# Edits to a nanobody directed at a Knr4/Smi1-like protein

The starting design was a 122-residue nanobody (VHH), modelled with its CDR1 and CDR3 loops against a Knr4/Smi1-like domain-containing protein from Pseudomonadota.

Target sequence: MPFNLSEEQLAQTEEELGAKLPHEYREAMKLDNGGEASTEEDDWEFYPIKDTSDRERLSSTCNHIINETESCKGFGNFPEEAVAIASNGLGDQMIFIKESEHFLKGVFLWLHETGELQELAATFNEIEKL

Starting design: EVQLLESGGGEVQPGGSLRLSCAASGFTFSRSYMSWYRQAPGKQREWVSTISINGNTKYAESVKGRFTISRDNAKNTLYLQMSSLRAEDTAVYYCAKTYIIDGRPSEEYASWGQGTLVTVKP

Co-folded model of the target and the binder:
């Protein structure tokens, strides 16, 4: 069940990541923590942002972007700077790329079999979140 | 924080050989795609070669069979062995930390070294 997300909870994840997430993604997740999107080739399920404000939210966000990113790093070809934000259910990931203290604005597809990337959008605002 | 330092450039006769090195720091070298690019005077920078995380290599057609890219993950070092050098290989050679986006190394998202000059005498 999707929930709103507080700025405080989002900031806690950003502190763990070491950078603020792209603005358009932040606003989308604050309105609907999780949800779905469509791109030209795939349907996507967003991982939530961790929400510790109550027991139900904590339980419902255990598959949050930090945990799912760490799982993806178990694959040797997942980029060290990448953060996985959604899955297409086939093993591929929608990612942001962290560079130093900020995230690049682009949204990328990571192809799990090859480790190659495709650009899905120049900014998150171009992603059709449902 | 990404730091790339190229070395090994110099002057060489046609048909000669050089080995370029690139010392890397500030990122996880072993989990990054690495590339060489070059820029001749008055020309746009062009891709030369890429080596993947797993060691797979790709080359521009103009250098295929003459240049060999390699990496030493224990030393965080990228190499370019150049042989059968020609005058048209004269350029500043850049080491780059790159991503493969849409099947090609992306210059937009690359981190660059300062370059090392290779001059093949006419």
């Amino acid at each position: 069940m999707p929930f709103n997300l507080s700025e405080e909870q989002l900031a806690q994840t950003e502190e763990e990541l070491g950078a603020k997430l792209p603005h358009e993604y932040r606003e989308a997740m604050k309105l609907d923590n999780g949800g779905e999107a469509s791109t030209e080739e795939d349907d996507w399920e967003f991982y939530p942002i961790k929400d510790t404000s109550d027991r139900e939210r904590l339980s419902s966000t255990c598959n949050h972007i930090i945990n799912e990113t760490e799982s993806c790093k178990g694959f040797g070809n997942f980029p060290e700077e990448a953060v996985a934000i959604a899955s297409n259910g086939l093993g591929d990931q929608m990612i942001f790329i962290k560079e130093s203290e900020h995230f690049l604005k682009g949204v990328f597809l990571w192809l799990h079999e090859t480790g190659e990337l495709q650009e899905l959008a120049a900014t998150f605002n171009e992603i059709e979140k449902l | 924080e990404v730091q790339l330092l190229e070395s090994g450039g110099g002057e060489v006769q046609p048909g000669g050989s050089l080995r370029l090195s690139c010392a890397a720091s500030g990122f996880t070298f072993s989990r990054s795609y690495m590339s060489w690019y070059r820029q001749a005077p008055g020309k746009q920078r062009e891709w030369v070669s890429t080596i993947s995380i797993n060691g797979n290599t790709k080359y521009a057609e103009s250098v295929k069979g003459r240049f060999t890219i390699s990496r030493d993950n224990a030393k965080n070092t990228l190499y370019l062995q150049m042989s059968s050098l020609r005058a048209e290989d004269t350029a500043v050679y850049y080491c780059a930390k790159t991503y493969i986006i849409d099947g090609r190394p992306s210059e937009e998202y690359a981190s660059w070294g300062q370059g090392t000059l290779v001059t093949v005498k006419p």

Residues are numbered sequentially along each chain, without an antibody scheme. Binder T28 and R31 in CDR1 met target loop residue E80, while K97 in CDR3 formed a salt bridge with target E81. Further along CDR3, Y99, I101 and Y109 covered a hydrophobic patch made of target I97, L104, F108 and L117, and binder D102 lay along the strand carrying L117. All structures and effects on binding described here came from computation, not experiment. Each design was compared with its parent, the best design up to that point.

Design 1. The edit T28V replaced a CDR1 threonine that rested against target E80. It was predicted to be tolerated, and the parent was kept. Valine made the same contact, suggesting that the hydroxyl added little in this pose.

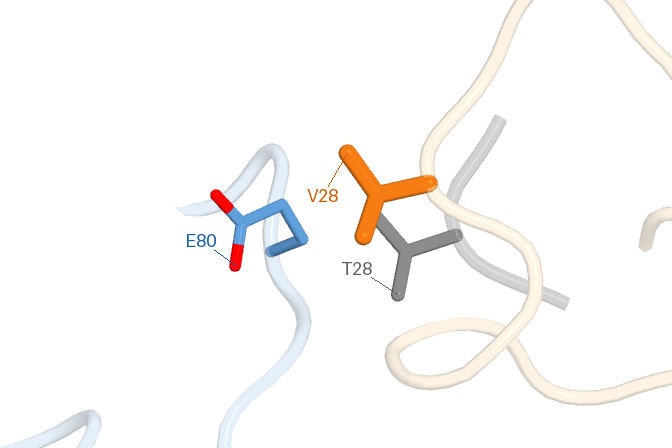
T28V beside target E80, with the old side chain in gray, the new one in orange and the target in blue. Each close-up shows one of several predicted models, with close polar atoms joined by dashes; the discussion ignores those that don't recur across predictions.

Design 2. D102L removed a CDR3 aspartate that shared a backbone hydrogen bond with target L117 and sat near the like charge of target E119. The design came out behind in the prediction. It could not be placed reliably on the target, so its contacts were unknown. Any relief of charge repulsion may have been outweighed by putting a hydrophobic group in polar surroundings.

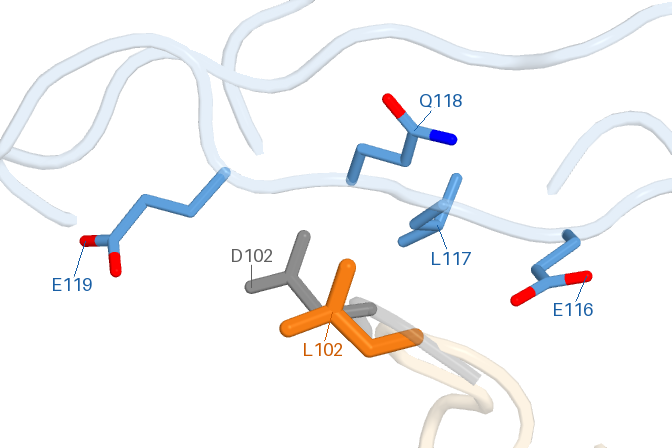
D102L with target E116, L117, Q118 and E119.

Design 3. R31Y and D102K replaced the arginine paired with target E80 and the aspartate beside target L117 and E119. The pair was inferior by the score. No dependable binding mode emerged, although lysine might have been expected to complement E119, and the loss could not be assigned to either edit.

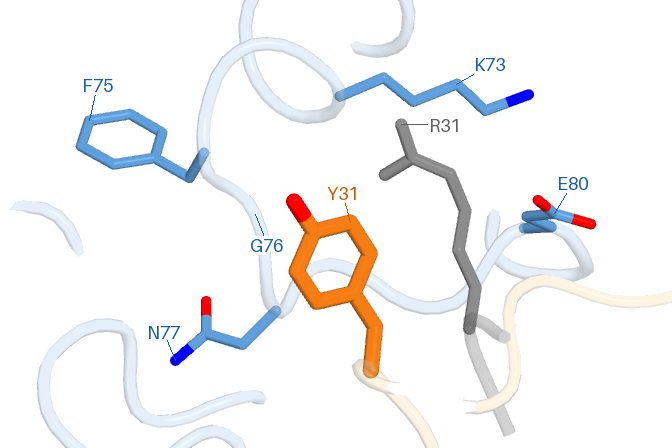
R31Y with target K73, F75, G76, N77 and E80.

Design 4. S32Y enlarged a CDR1 serine that only grazed target E81. The edit was predicted to be strongly advantageous, and this design became the parent. The tyrosine lay against target P79 and E81 and hydrogen-bonded to E81 and the E80 backbone, probably filling space that serine could not reach. Nearby, binder T28 gained a backbone hydrogen bond to E80, and binder R31 traded its salt bridge for hydrogen bonds to the backbone of target K73 and F75. Binder I101 lost contact with target E119.

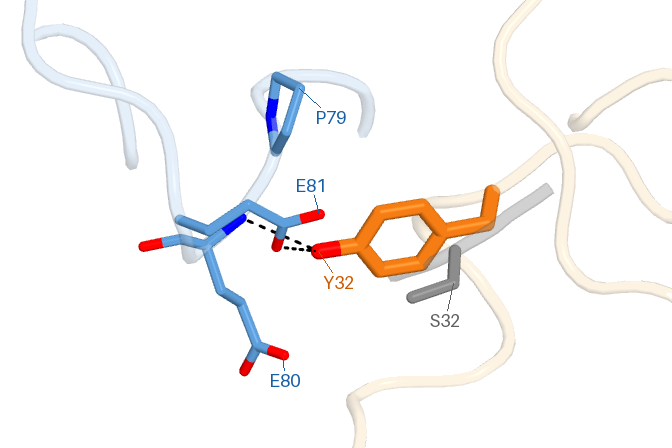
S32Y with target P79, E80 and E81.

Design 5. Y32S and I101V shortened the tyrosine on target P79 to E81 and the CDR3 isoleucine on target F108 and L117. This design fell far behind its parent in the prediction. S32 held no consistent contact, V101 reached only L117, and binder R31, Y33 and Y99 also lost packing. Undoing the previous gain probably explained much of the drop, but the share of I101V was not isolated.

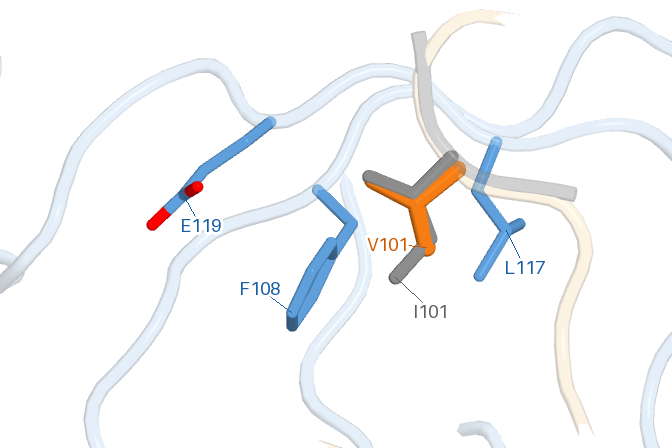
I101V with target F108, L117 and E119.

Design 6. R31D and Y33R were made together in CDR1. R31 had bonded to the backbone of target K73, F75 and F78 and touched E80, while Y33 had bonded to the backbone of target T114 and leaned on E116. The combination was predicted to be severely damaging, and it gave no trustworthy pose. Aspartate lacks the reach and hydrogen-bond donors of arginine, and position 33 lost its ring, so either edit could have been responsible.

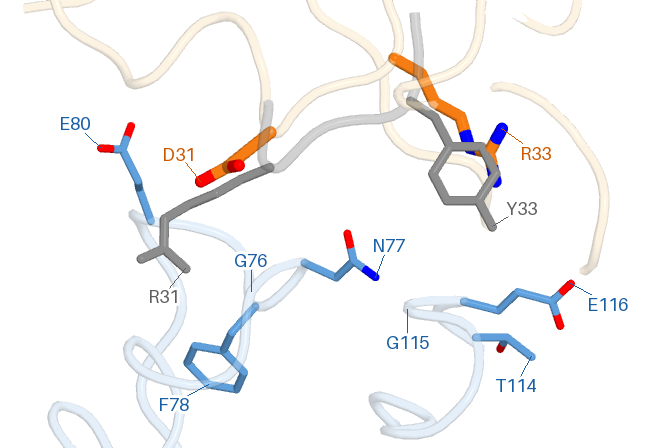
R31D and Y33R with target G76 to F78, E80 and T114 to E116.

Design 7. I100V trimmed a CDR3 residue that touched target E116 and paired its backbone with that of target L117. The design was level with the parent by the score and was not carried forward. Valine kept both interactions, so the extra methyl group of isoleucine appeared dispensable.

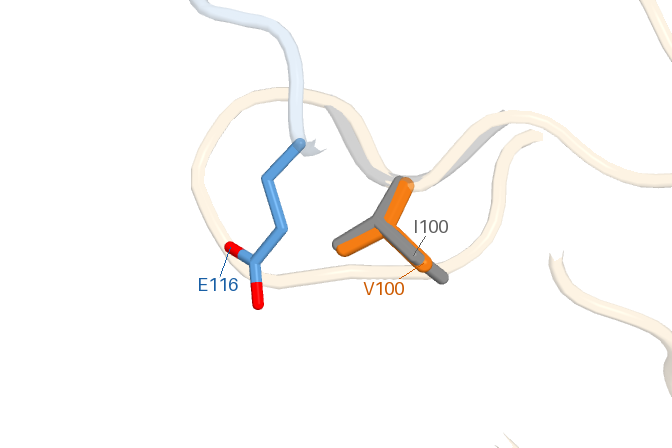
I100V beside target E116.

Design 8. S30E in CDR1 and G103L in CDR3 changed small residues that made glancing contact with target G76 and E116, respectively. By the score, the result was greatly inferior. E30 found no lasting partner, and L103 still only brushed E116. Binder R31 lost its bond to target F75 and its packing on E80, while the packing of binder Y32 shifted from target E81 to E80. Added negative charge near an acidic loop, or the loss of glycine's flexibility, might have disturbed the fit.

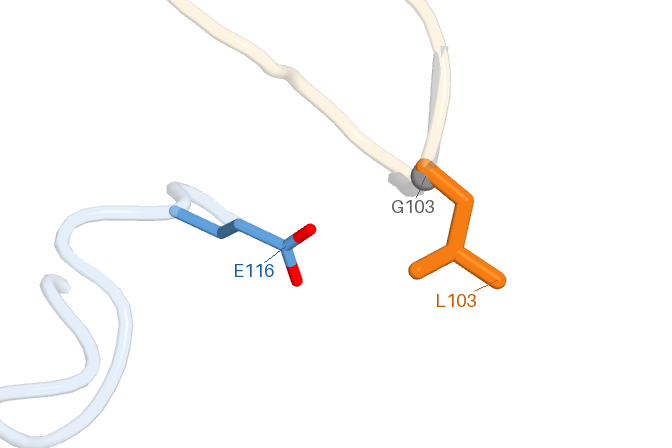
G103L beside target E116.

Design 9. D102S replaced the aspartate that, in this parent, bonded to the backbones of both target L117 and E119 while lying near the E119 charge. The prediction put it far behind. Serine kept the L117 pairing but not the bond to E119, and binder I101 came away from target F108. The shorter side chain probably could not reach the E119 backbone.

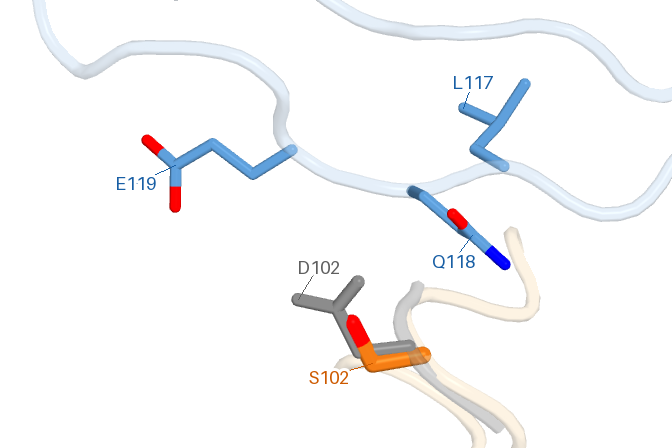
D102S with target L117, Q118 and E119.

Design 10. I53P altered a CDR2 residue lying on target N77, and I100V again altered the residue at target E116 and L117. The design came out ahead in the prediction, and both edits passed into the new parent. P53 and V100 kept the old contacts, while binder Y33 gained packing on target G115 and binder R31 lost it on E80. Because I100V alone had been neutral, proline was the likelier source of the gain, perhaps by stiffening CDR2.

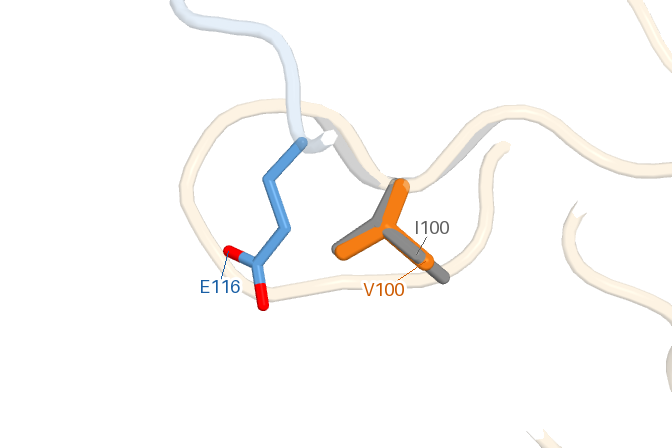
I100V shown with target E116.

Design 11. Y109G removed the CDR3 ring that covered target L104 and F108. It was predicted to be damaging. Glycine only skimmed target E99 and L104, and binder P53 left target N77. New contacts from binder E108 to L104 and from binder R31 to target E80 apparently did not make up for the lost hydrophobic cover.

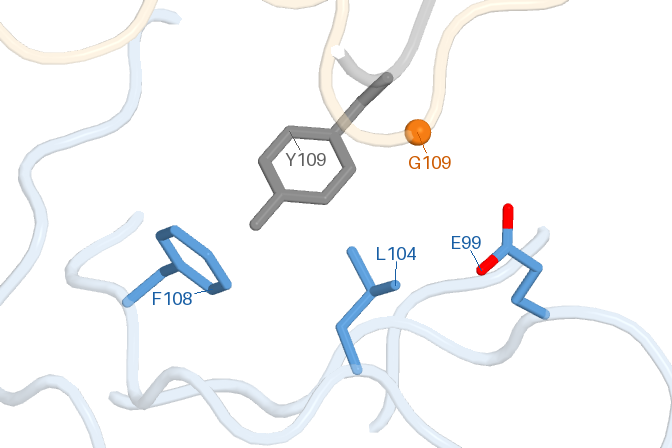
Y109G with target E99, L104 and F108.

Design 12. Y33F and D102N changed the tyrosine bonded to target T114 and resting on G115 and E116, and the aspartate bonded to target L117 and E119. The pair was predicted to be tolerated, leaving the parent in place. F33 lost the T114 bond but kept its packing, and N102 preserved both bonds. Set beside the serine and leucine results, this suggested that shape and hydrogen bonding mattered more than charge at position 102.

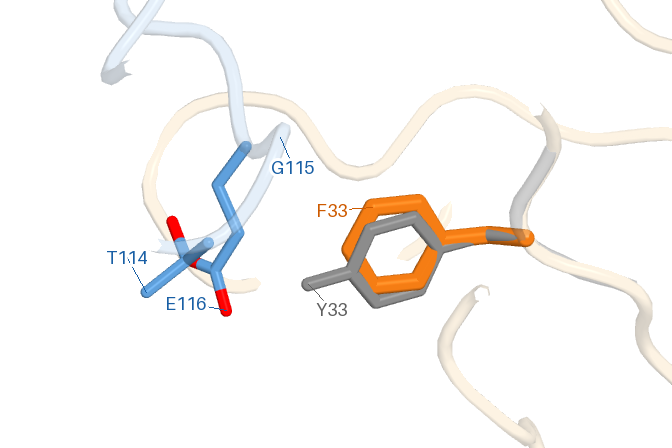
Y33F with target T114, G115 and E116.

Design 13. R31E and Y33F replaced the arginine that touched target G76 and bonded to the K73, F75 and F78 backbone, along with the tyrosine on target T114 to E116. This combination was far inferior by the score. E31 still touched G76, but it lost the backbone bonds and brought a like charge near E80. F33 packed as in design 12, which pointed to R31E as the likely cause.

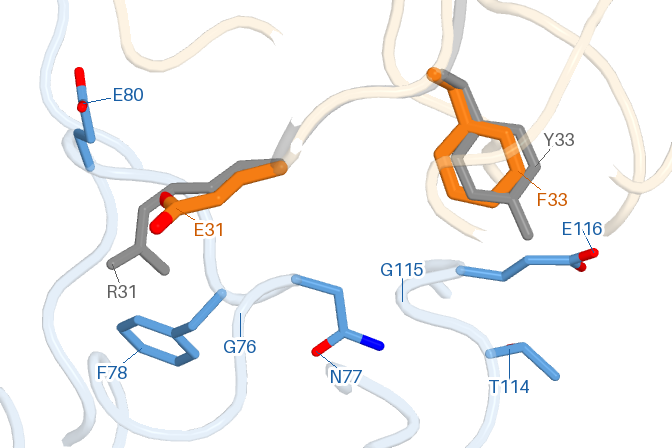
R31E and Y33F with target G76 to F78, E80 and T114 to E116.

Design 14. Y33F alone removed the hydroxyl from the tyrosine contacting target T114, G115 and E116. The design came out about even in the prediction, and the parent was retained. The ring stayed on G115 and E116, although the T114 bond and the contact of binder Y109 with target F108 were lost. The hydroxyl therefore seemed to contribute little.

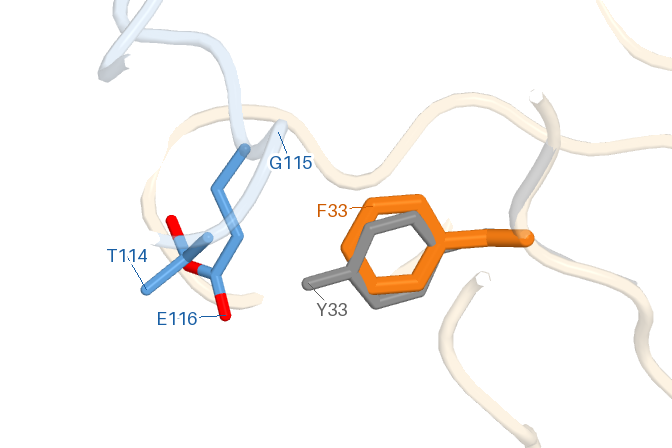
Y33F beside target T114 to E116.

Design 15. Y33K put lysine in place of the same tyrosine on target T114 to E116. The edit was predicted to be highly damaging, and the nanobody had no well-defined position on the target. Since phenylalanine had sufficed, this stretch probably favored a flat ring over a flexible cation, despite the nearby charge of E116.

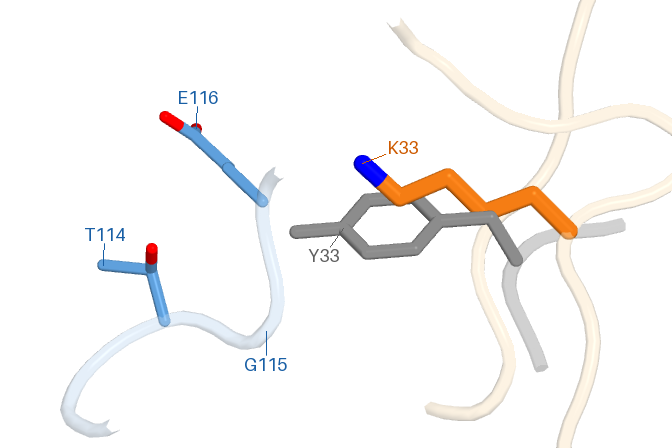
Y33K with target T114, G115 and E116.

Design 16. R31E alone reversed the charge of the residue lying on target G76 and bonded to the K73, F75 and F78 backbone. It came out far behind in the prediction. E31 scarcely reached target G76 and N77. Binder Y32, Y33 and P53 lost packing on target E81, G115 and N77, respectively, although Y33 gained a hydrogen bond to E116. Glutamate cannot donate hydrogen bonds to backbone carbonyls, which plausibly loosened this whole side of the interface.

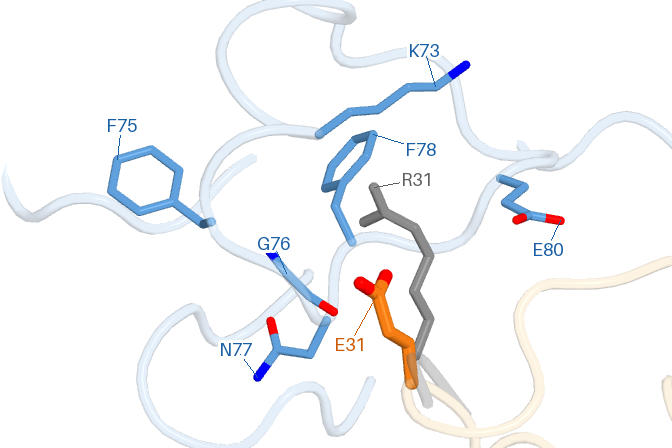
R31E with target K73, F75 to F78 and E80.

The best design overall was design 10, carrying S32Y, I53P and I100V. It was far superior to the starting design by the score, and its interface was predicted with confidence.

Final design: EVQLLESGGGEVQPGGSLRLSCAASGFTFSRYYMSWYRQAPGKQREWVSTISPNGNTKYAESVKGRFTISRDNAKNTLYLQMSSLRAEDTAVYYCAKTYVIDGRPSEEYASWGQGTLVTVKP

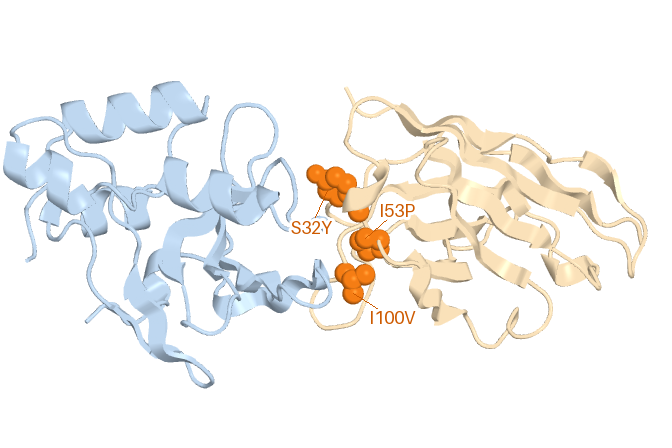
The final complex, with the target in pale blue, the binder in pale orange and the side chains that differ from the start as orange spheres.

The predictions favored a binder that engages both the target loop from F75 to E81 and the stretch from T114 to E119. At the loop, they favored a long hydrogen-bond donor, arginine, at binder position 31 and a tyrosine at 32 that both packs and hydrogen-bonds. Binder K97 paired with target E81 and Y99 bridged the two regions, though neither was varied. Proline at 53 was probably helpful. Along the strand, the predictions favored an aromatic ring at 33, valine or isoleucine at 100, and aspartate or asparagine at 102, with the backbones of the last two positions paired to target L117. Binder I101 and Y109 supplied hydrophobic cover for target L104, F108 and L117.

The choices to avoid were an acidic residue at 31, serine at 32, lysine at 33, serine or leucine at 102, glycine at 109, and S30E combined with G103L. Although the site is rich in glutamates, the predictions appeared to reward ring packing and hydrogen bonds to the target backbone more than simple charge matching.